# Side-chain replacements in an antibody Fv against FlaG

The target is flagellar biosynthesis protein FlaG from an unclassified Thermofilum.

Target sequence, possibly a single domain: MLAYIWIIGYQGTLTQQASAQQLQERIKIEAVGYSGTNLDVYIRNIGDIQVTIDAVYVINPDGSVNNYVSSLGATLTPGQMGTIQVSGVTLTAGNTYVVKVVTAKGTEATYTWTYRT

Starting Fv, numbered sequentially along each chain (H: heavy, L: light; target residues have no prefix): VH: DVQLQESGPSLVKPSQTLSLTCSVTGDSITDDFWSWIRKFPGNRLEYMGYVLSSDSPDYNPSLKSRISITRDTSKNQYYLDLNSVTTEDTATYYCANIPRNYWGQGTLVTVSA VL: DIVLTQSPATLSVTPGNSVSLSCRASQSVLSQLHWYQQKSHESPRLLIKYASTRESGIPSRFSGSGSGTDFTLSINSVETEDFGMYFCQQDLVMITTFGGGTKLEIK

Backbone model:
């Protein structure tokens, strides 16, 4: 029985020289777990400054939003990991999905995977 | 049908290393969070840490210098090593996968001179 | 560090009466607050997940409410099998933390 769909954590994309604050924020999606109705997204602050997670989106193959949570205000200090649940998520085996995590300052991390049972 | 079972010594002397094994049946430990939790005699629970599929463990800061959580996927087991124990480490130790709500039965470890 | 403070530490109740147990977080945990029961010599038993969702197989006399920093577990018409320890747990920020517990004892 499969428990979760695993994402090998990829560091979010930061624009070089956009600002010193954006350059310093670094987040990583460590793992994603799916319970059949909810998606748990595990996010680590791998940078040197505090970040505030604002939103998490689950994106369908066609680019539409499966579901999301926003206005989270979840603060992570350097090295800390947080977990954010997106409820009401319906995934179909064989389809490719994207999770996108956005900080209050606009830093993003994404991961794309194909859901398999 | 997933089962977690703790094993190891029930008595450890101060300054030694407490070493426990969690044997998992019914699922593979190559994915997911696999954790150790302990309950002290006063019924306080403490999350000790976890190991993830990437072998990137994360530990309770209060234990960080003394704790190691590792796994052996070929045996479907994961382990707790807690160094330099004192009598304050006397507790019931549980292995668990909290997101899936799986818990072992717990094993009491007494640290006594 | 997110500290969960449970109150009261001990609650004595006559079976049939209703009780409420409190858990307060030192900072917002959104709705990522879960409730466990632990009886003597048993592993923790999940009762309520995500503040208000009852786990499968948990009697309807258990309910949860709250968000942010203040959370309540309610037990309507307490039964004798309900005595034991109750813990809240947050998983918004890893390392996950547990509250100090409330002991529910039958008066």
């Amino acid at each position: 029985m499969l428990a979760y769909i695993w994402i090998i954590g990829y560091q979010g994309t930061l624009t070089q020289q956009a600002s010193a604050q954006q350059l310093q924020e670094r987040i990583k999606i460590e793992a994603v777990g799916y319970s059949g109705t909810n998606l748990d997204v595990y996010i680590r602050n791998i940078g040197d400054i505090q970040v505030t997670i604002d939103a998490v989106y689950v994106i369908n193959p066609d680019g539409s939003v499966n579901n999301y949570v926003s206005s989270l205000g979840a603060t992570l200090t350097p090295g800390q990991m947080g977990t954010i649940q997106v409820s009401g998520v319906t995934l179909t085996a064989g389809n490719t999905y994207v999770v996108k995590v956005v900080t209050a300052k606009g830093t993003e991390a994404t991961y794309t995977w194909t859901y398999r049972t | 049908d997933v089962q977690l079972q703790e094993s190891g010594p029930s008595l450890v002397k101060p300054s030694q290393t407490l070493s426990l094994t969690c044997s998992v049946t019914g699922d593979s430990i190559t994915d997911d969070f696999w954790s150790w939790i302990r309950k002290f005699p006063g019924n306080r629970l403490e999350y000790m840490g976890y190991v993830l599929s990437s072998d990137s463990p994360d530990y309770n800061p209060s234990l960080k210098s003394r704790i190691s959580i590792t796994r052996d996927t070929s045996k479907n087991q994961y382990y707790l090593d807690l160094n330099s124990v004192t009598t304050e480490d006397t507790a019931t130790y549980y292995c668990a996968n909290i997101p899936r709500n799986y818990w072992g039965q717990g094993t009491l470890v007494t640290v006594s001179a | 560090d997110i500290v969960l403070t449970q109150s009261p530490a001990t609650l004595s109740v006559t079976p049939g009466n209703s009780v409420s147990l409190s858990c307060r977080a030192s900072q917002s945990v959104l709705s990522q607050l879960h409730w466990y029961q632990q009886k003597s010599h048993e592993s923790p038993r999940l009762l309520i997940k995500y503040a208000s969702t009852r786990e499968s197989g948990i009697p309807s006399r258990f309910s949860g409410s709250g968000s942010g920093t203040d959370f309540t577990l309610s037990i309507n018409s307490v039964e004798t099998e309900d005595f034991g320890m109750y813990f809240c747990q947050q998983d918004l920020v890893m390392i996950t933390t547990f509250g100090g517990g409330t002991k529910l004892e039958i008066k």

Every structure and outcome here is a computed prediction, made without laboratory measurement.

## 1. Position L:94

With M to I at position L:94, the complex is predicted to be tighter. This CDR-L3 residue keeps its backbone hydrogen bond and side-chain contact with M81, while isoleucine also reaches Y42, G82 and T83. Broader packing against these strands plausibly outweighs the hydrogen bonds lost from L:Y50 to D40 and from L:D91 to T83. The variant becomes the baseline.

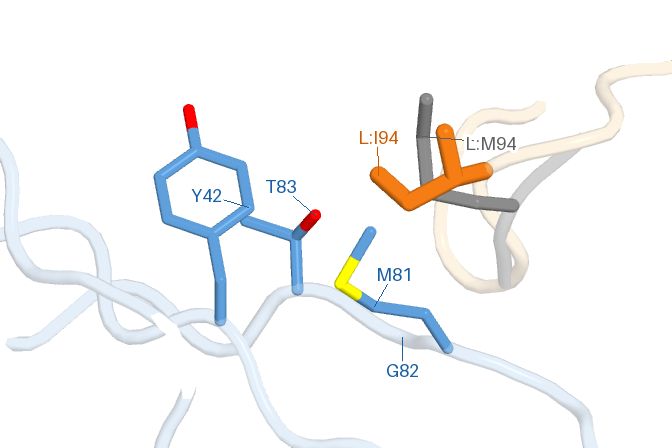
M to I at L:94 near Y42, M81, G82 and T83, with the old side chain gray, the new orange and target residues blue. Dashes in these pictures mark polar contacts in a single prediction; the text goes by what most predictions agree on, which may be fewer bonds.

## 2. Position H:32

D to Q at position H:32 gives a binder computed to be comparable to the baseline. In CDR-H1, aspartate only grazes W6, whereas the longer glutamine lies against it. The extra contact brings no evident benefit, and aspartate stays.

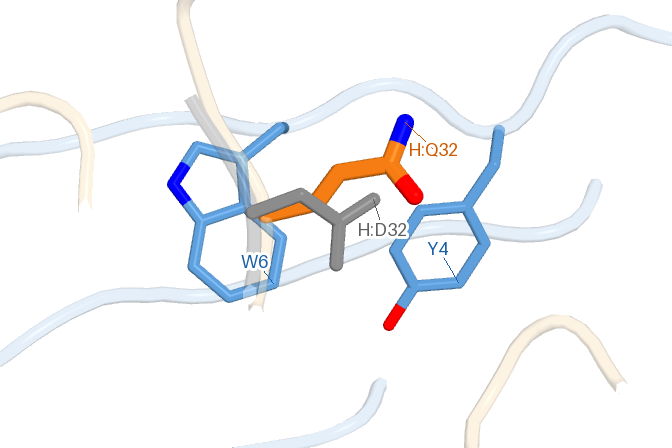
D to Q at H:32 near Y4 and W6.

## 3. Position L:94

I to Q at position L:94 makes the modelled binder adhere less well. Glutamine holds on to M81 and adds a backbone hydrogen bond with Q80, but gives up Y42, G82 and T83, while L:L92 leaves A74. A flexible polar amide seems poorly suited to this partly hydrophobic patch, so isoleucine remains.

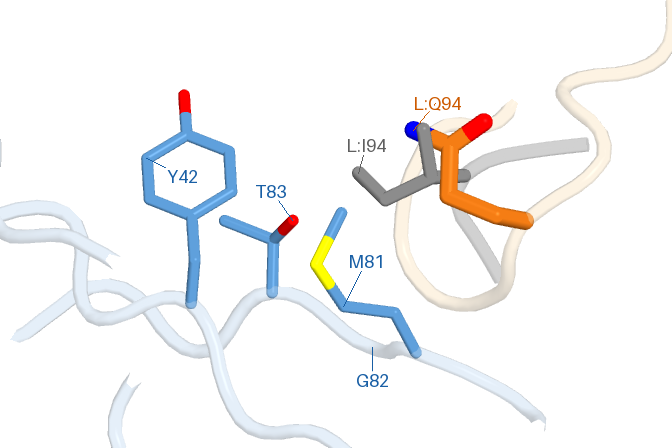
I to Q at L:94 near Y42, M81, G82 and T83.

## 4. Position H:50

Y to Q at position H:50 is predicted to reduce affinity. The CDR-H2 tyrosine rests against M81, which glutamine hardly reaches. L:I94 also loses Y42 and G82, and L:L92 loses A74, suggesting that the ring helps seat CDR-L3. Tyrosine is retained.

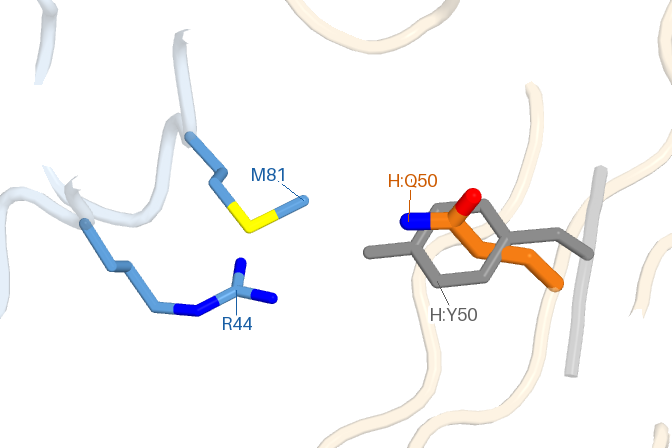
Y to Q at H:50 near R44 and M81.

## 5. Position H:100

R to M at position H:100 appears neutral for predicted binding. The CDR-H3 arginine merely brushes Y4, and methionine finds no lasting partner. Contacts shift elsewhere, with H:I98 reaching Y42 and L:L92 leaving A74, but the position itself seems peripheral. The baseline stands.

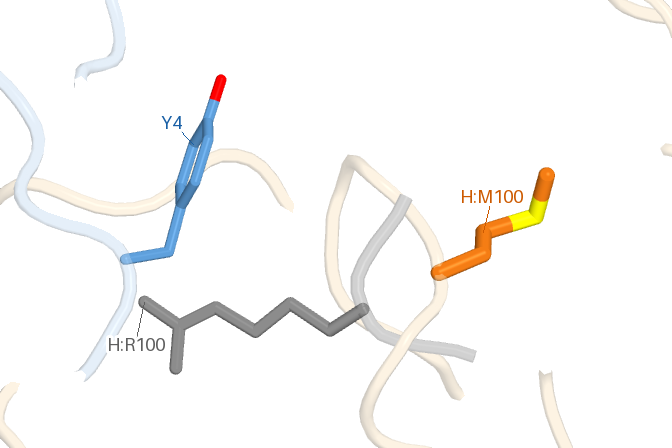
R to M at H:100 near Y4.

## 6. Position L:94

With I to Y at position L:94, the modelled complex is about as tight as the baseline. Tyrosine preserves the backbone bond to M81 and packing against M81 and T83, but misses Y42 and G82. New contacts from H:P99 and H:R100 to Y4, and from L:Q32 to the Q85 backbone, may compensate. Isoleucine is kept.

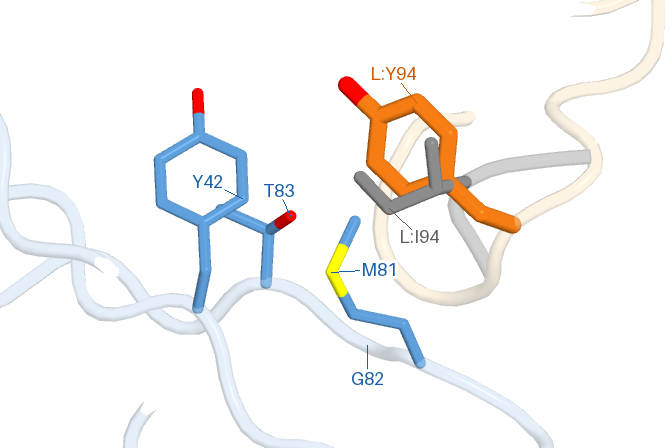
I to Y at L:94 near Y42, M81, G82 and T83.

## 7. Position L:30

L to N at position L:30 yields a weaker predicted binder. Both side chains at this CDR-L1 position touch L72 in a target loop, and asparagine adds a hydrogen bond to its backbone. That bond probably fails to repay the loss of nonpolar leucine-to-leucine packing. Leucine stays.

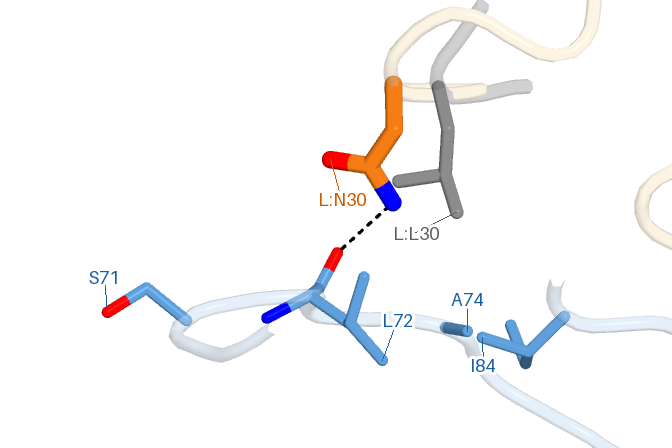
L to N at L:30 near S71, L72, A74 and I84.

## 8. Position L:32

Q to Y at position L:32 makes the modelled binder adhere more strongly. The CDR-L1 glutamine hydrogen-bonds to the T83 backbone, whereas tyrosine lies against I84 and bonds to the Q85 backbone. Its ring and hydroxyl appear to suit a strand offering both nonpolar surface and free backbone groups. This becomes the baseline.

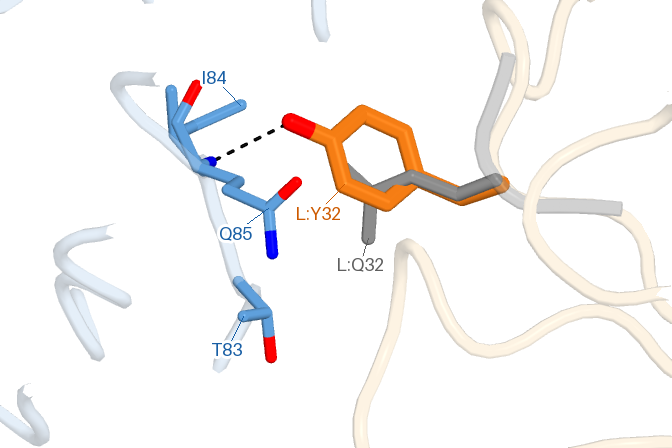
Q to Y at L:32 near T83, I84 and Q85.

## 9. Position H:58

D to I at position H:58 is predicted to reduce affinity sharply. The CDR-H2 aspartate forms a salt bridge with R44, which isoleucine cannot supply. The variant cannot be placed reliably on the target, suggesting that this charge pair anchors the complex. Aspartate is retained.

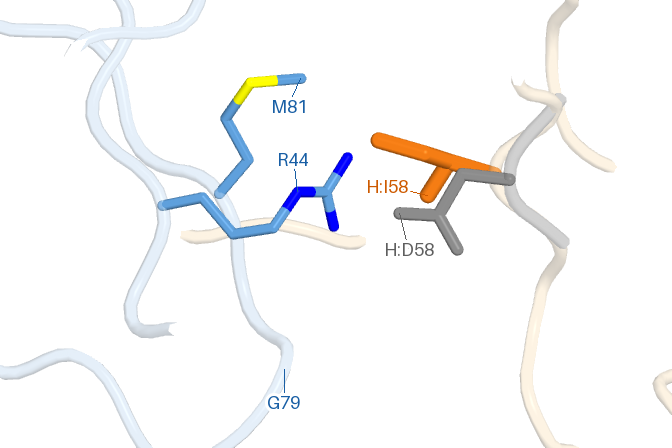
D to I at H:58 near R44, G79 and M81, with the variant superimposed on the baseline pose.

## 10. Position L:93

V to L at position L:93 seems to leave predicted binding unchanged. Either residue in this CDR-L3 position sits against Q80, and the larger leucine finds no additional partner. Valine remains.

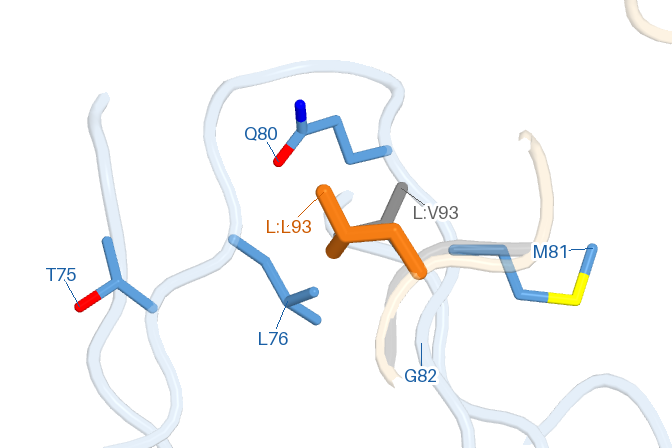
V to L at L:93 near T75, L76, Q80, M81 and G82.

## 11. Position H:31

With D to S at position H:31, the complex is computed to be no tighter or looser. The CDR-H1 aspartate touches W6 and I8, while serine makes no persistent contact. Those contacts therefore seem dispensable, and the baseline is unchanged.

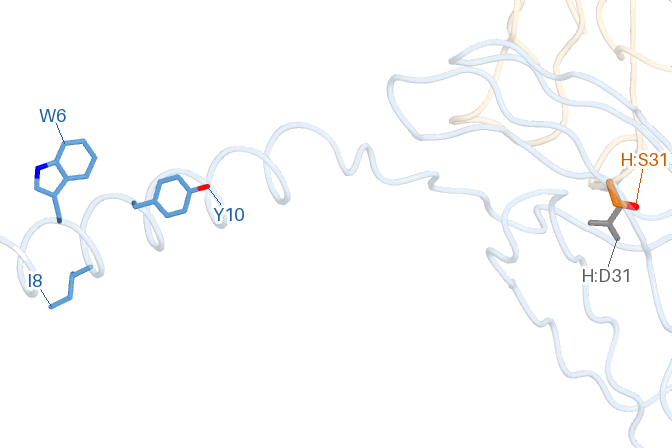
D to S at H:31 near W6, I8 and Y10.

## 12. Positions H:50, L:32 and L:94

Together, Y to W at position H:50, Y to K at position L:32 and I to W at position L:94 give a far weaker predicted binder. H:W50 trades a hydrogen bond to R44 for packing against Y42 and M81. L:K32 contacts T83 instead of I84 and Q85, and L:W94 keeps M81 but loses Y42 and G82.

The tryptophans may crowd each other around M81, which H:F33 no longer touches, but no single replacement can be blamed. None is kept.

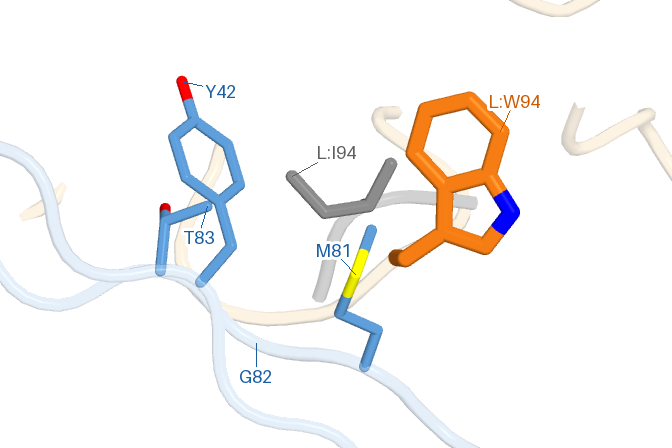
I to W at L:94 near Y42, M81, G82 and T83.

## 13. Positions H:31, H:54 and L:91

Combining D to S at position H:31, S to E at position H:54 and D to S at position L:91 makes the modelled binder adhere more strongly. H:S31 keeps W6 but loses I8. Position H:54 in CDR-H2 has no stable partner before or after, and L:91 in CDR-L3 only skims T83 either way. These contacts do not explain the gain, and this round cannot apportion it. All three replacements enter the baseline.

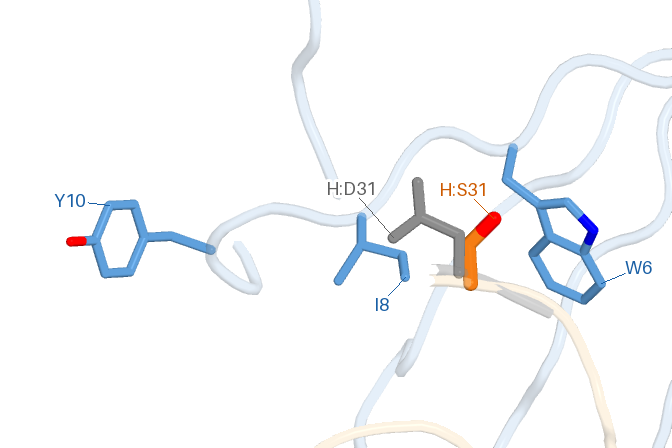
D to S at H:31 near W6, I8 and Y10.

## 14. Position L:50

Y to S at position L:50 is predicted to preserve affinity. In this baseline the CDR-L2 tyrosine makes only marginal contact with Q85, so little seems lost when serine falls short of the target. Tyrosine stays.

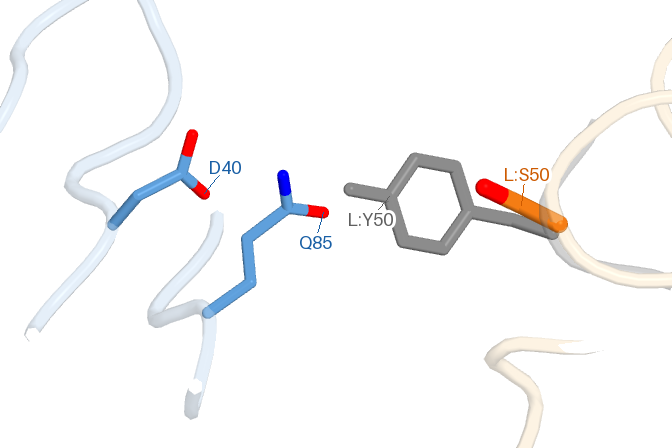
Y to S at L:50 near D40 and Q85.

## 15. Positions H:32, L:32 and L:93

The combination of D to G at position H:32, Y to R at position L:32 and V to L at position L:93 appears to weaken predicted binding. Glycine forfeits the aspartate's hydrogen bond and packing with W6, arginine lies against T83 instead of engaging I84 and Q85, and leucine still meets Q80. Since L:L93 was neutral alone, the other replacements are likelier causes, though they cannot be separated. The baseline stands.

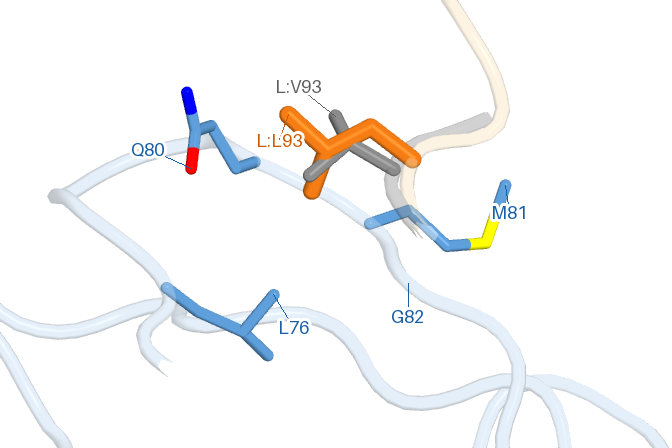
V to L at L:93 near L76, Q80, M81 and G82.

## 16. Positions H:31, H:33 and H:100

With S to D at position H:31, F to M at position H:33 and R to E at position H:100, the modelled complex is about as tight as the baseline. H:D31 has only slight contact with W6, and H:100 stays at the fringe of Y4 despite its reversed charge. In CDR-H1, H:M33 retains W6 but loses the phenylalanine's contacts with Y42 and M81. A new contact between H:L52 and W6 may offset this. The set is not adopted.

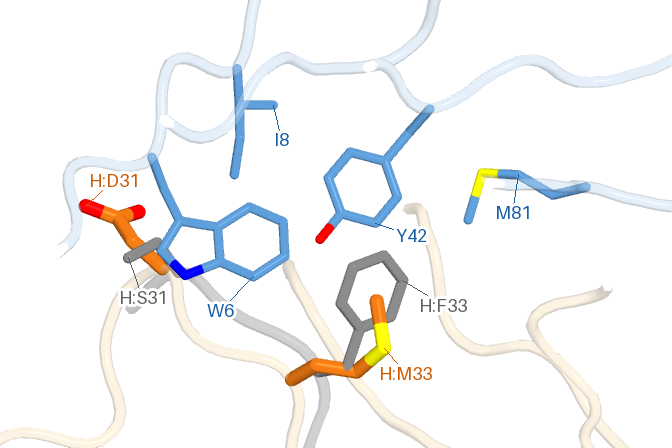
F to M at H:33 and S to D at H:31 near W6, I8, Y42 and M81.

## 17. Position L:32

Y to Q at position L:32 yields a weaker predicted binder. Glutamine returns to the T83 backbone, abandoning the packing with I84 and the bond to Q85. This mirrors round 8 and supports a contribution from tyrosine itself, which is retained.

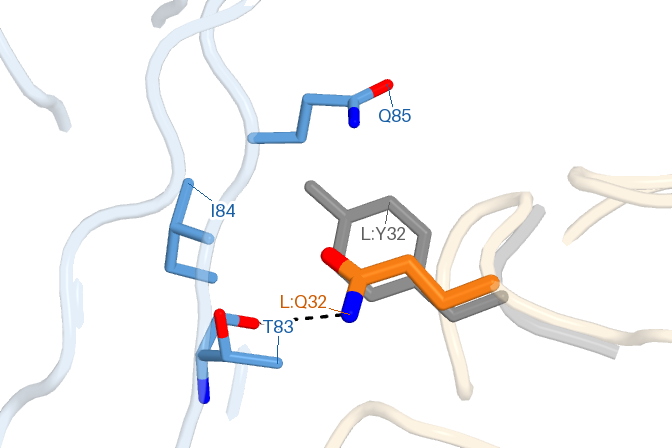
Y to Q at L:32 near T83, I84 and Q85.

## 18. Position L:91

S to D at position L:91 makes the modelled binder adhere less well. Both residues scarcely reach T83, and L:Y32 even gains packing against Q85, so the contacts offer no explanation. A charge may be costly to accommodate beside the interface. The reversal suggests that L:S91 contributed to the gain in round 13, and serine stays.

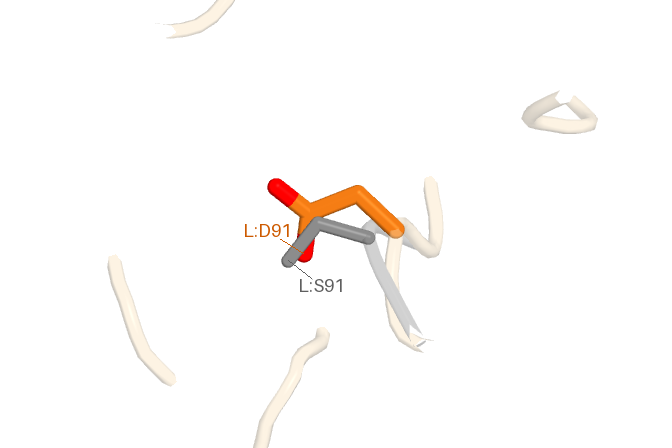
S to D at L:91, with no target residue close enough to be drawn.

## What the predictions favor

The best design is the baseline from round 13, predicted to bind far better than the start and with a confidently modelled interface. It carries the new residues H:S31, H:E54, L:Y32, L:S91 and L:I94.

Final sequence: VH: DVQLQESGPSLVKPSQTLSLTCSVTGDSITSDFWSWIRKFPGNRLEYMGYVLSEDSPDYNPSLKSRISITRDTSKNQYYLDLNSVTTEDTATYYCANIPRNYWGQGTLVTVSA VL: DIVLTQSPATLSVTPGNSVSLSCRASQSVLSYLHWYQQKSHESPRLLIKYASTRESGIPSRFSGSGSGTDFTLSINSVETEDFGMYFCQQSLVIITTFGGGTKLEIK

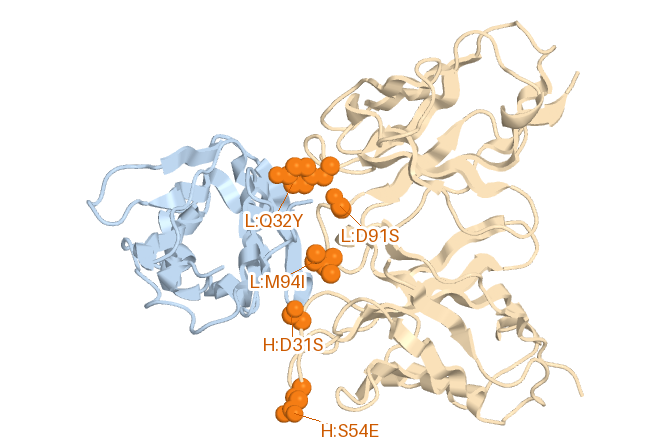
The whole final complex, with the target pale blue, the binder pale orange and side chains differing from the start as orange spheres.

The predictions favor a binder that pairs CDR-L3 with the target's Q80 to Q85 strand, through backbone bonds from L:92 to T83 and L:94 to M81. Around this pairing, they favor isoleucine at L:94, with tyrosine tolerated, and tyrosine at L:32 to cover I84 and bond to Q85. R44 calls for an acidic partner at H:58, with tyrosine alongside at H:50. Leucine suits L:30 against L72, and small, uncharged serine suits L:91.

CDR-H1 covers W6 but tolerates some variation, as do H:100, L:50 and L:93. The changes to avoid are, above all, removing the charge at H:58, then placing polar amides at L:30, L:32, L:94 or H:50, or aspartate at L:91. In these models, a new hydrogen bond does not make up for lost nonpolar packing.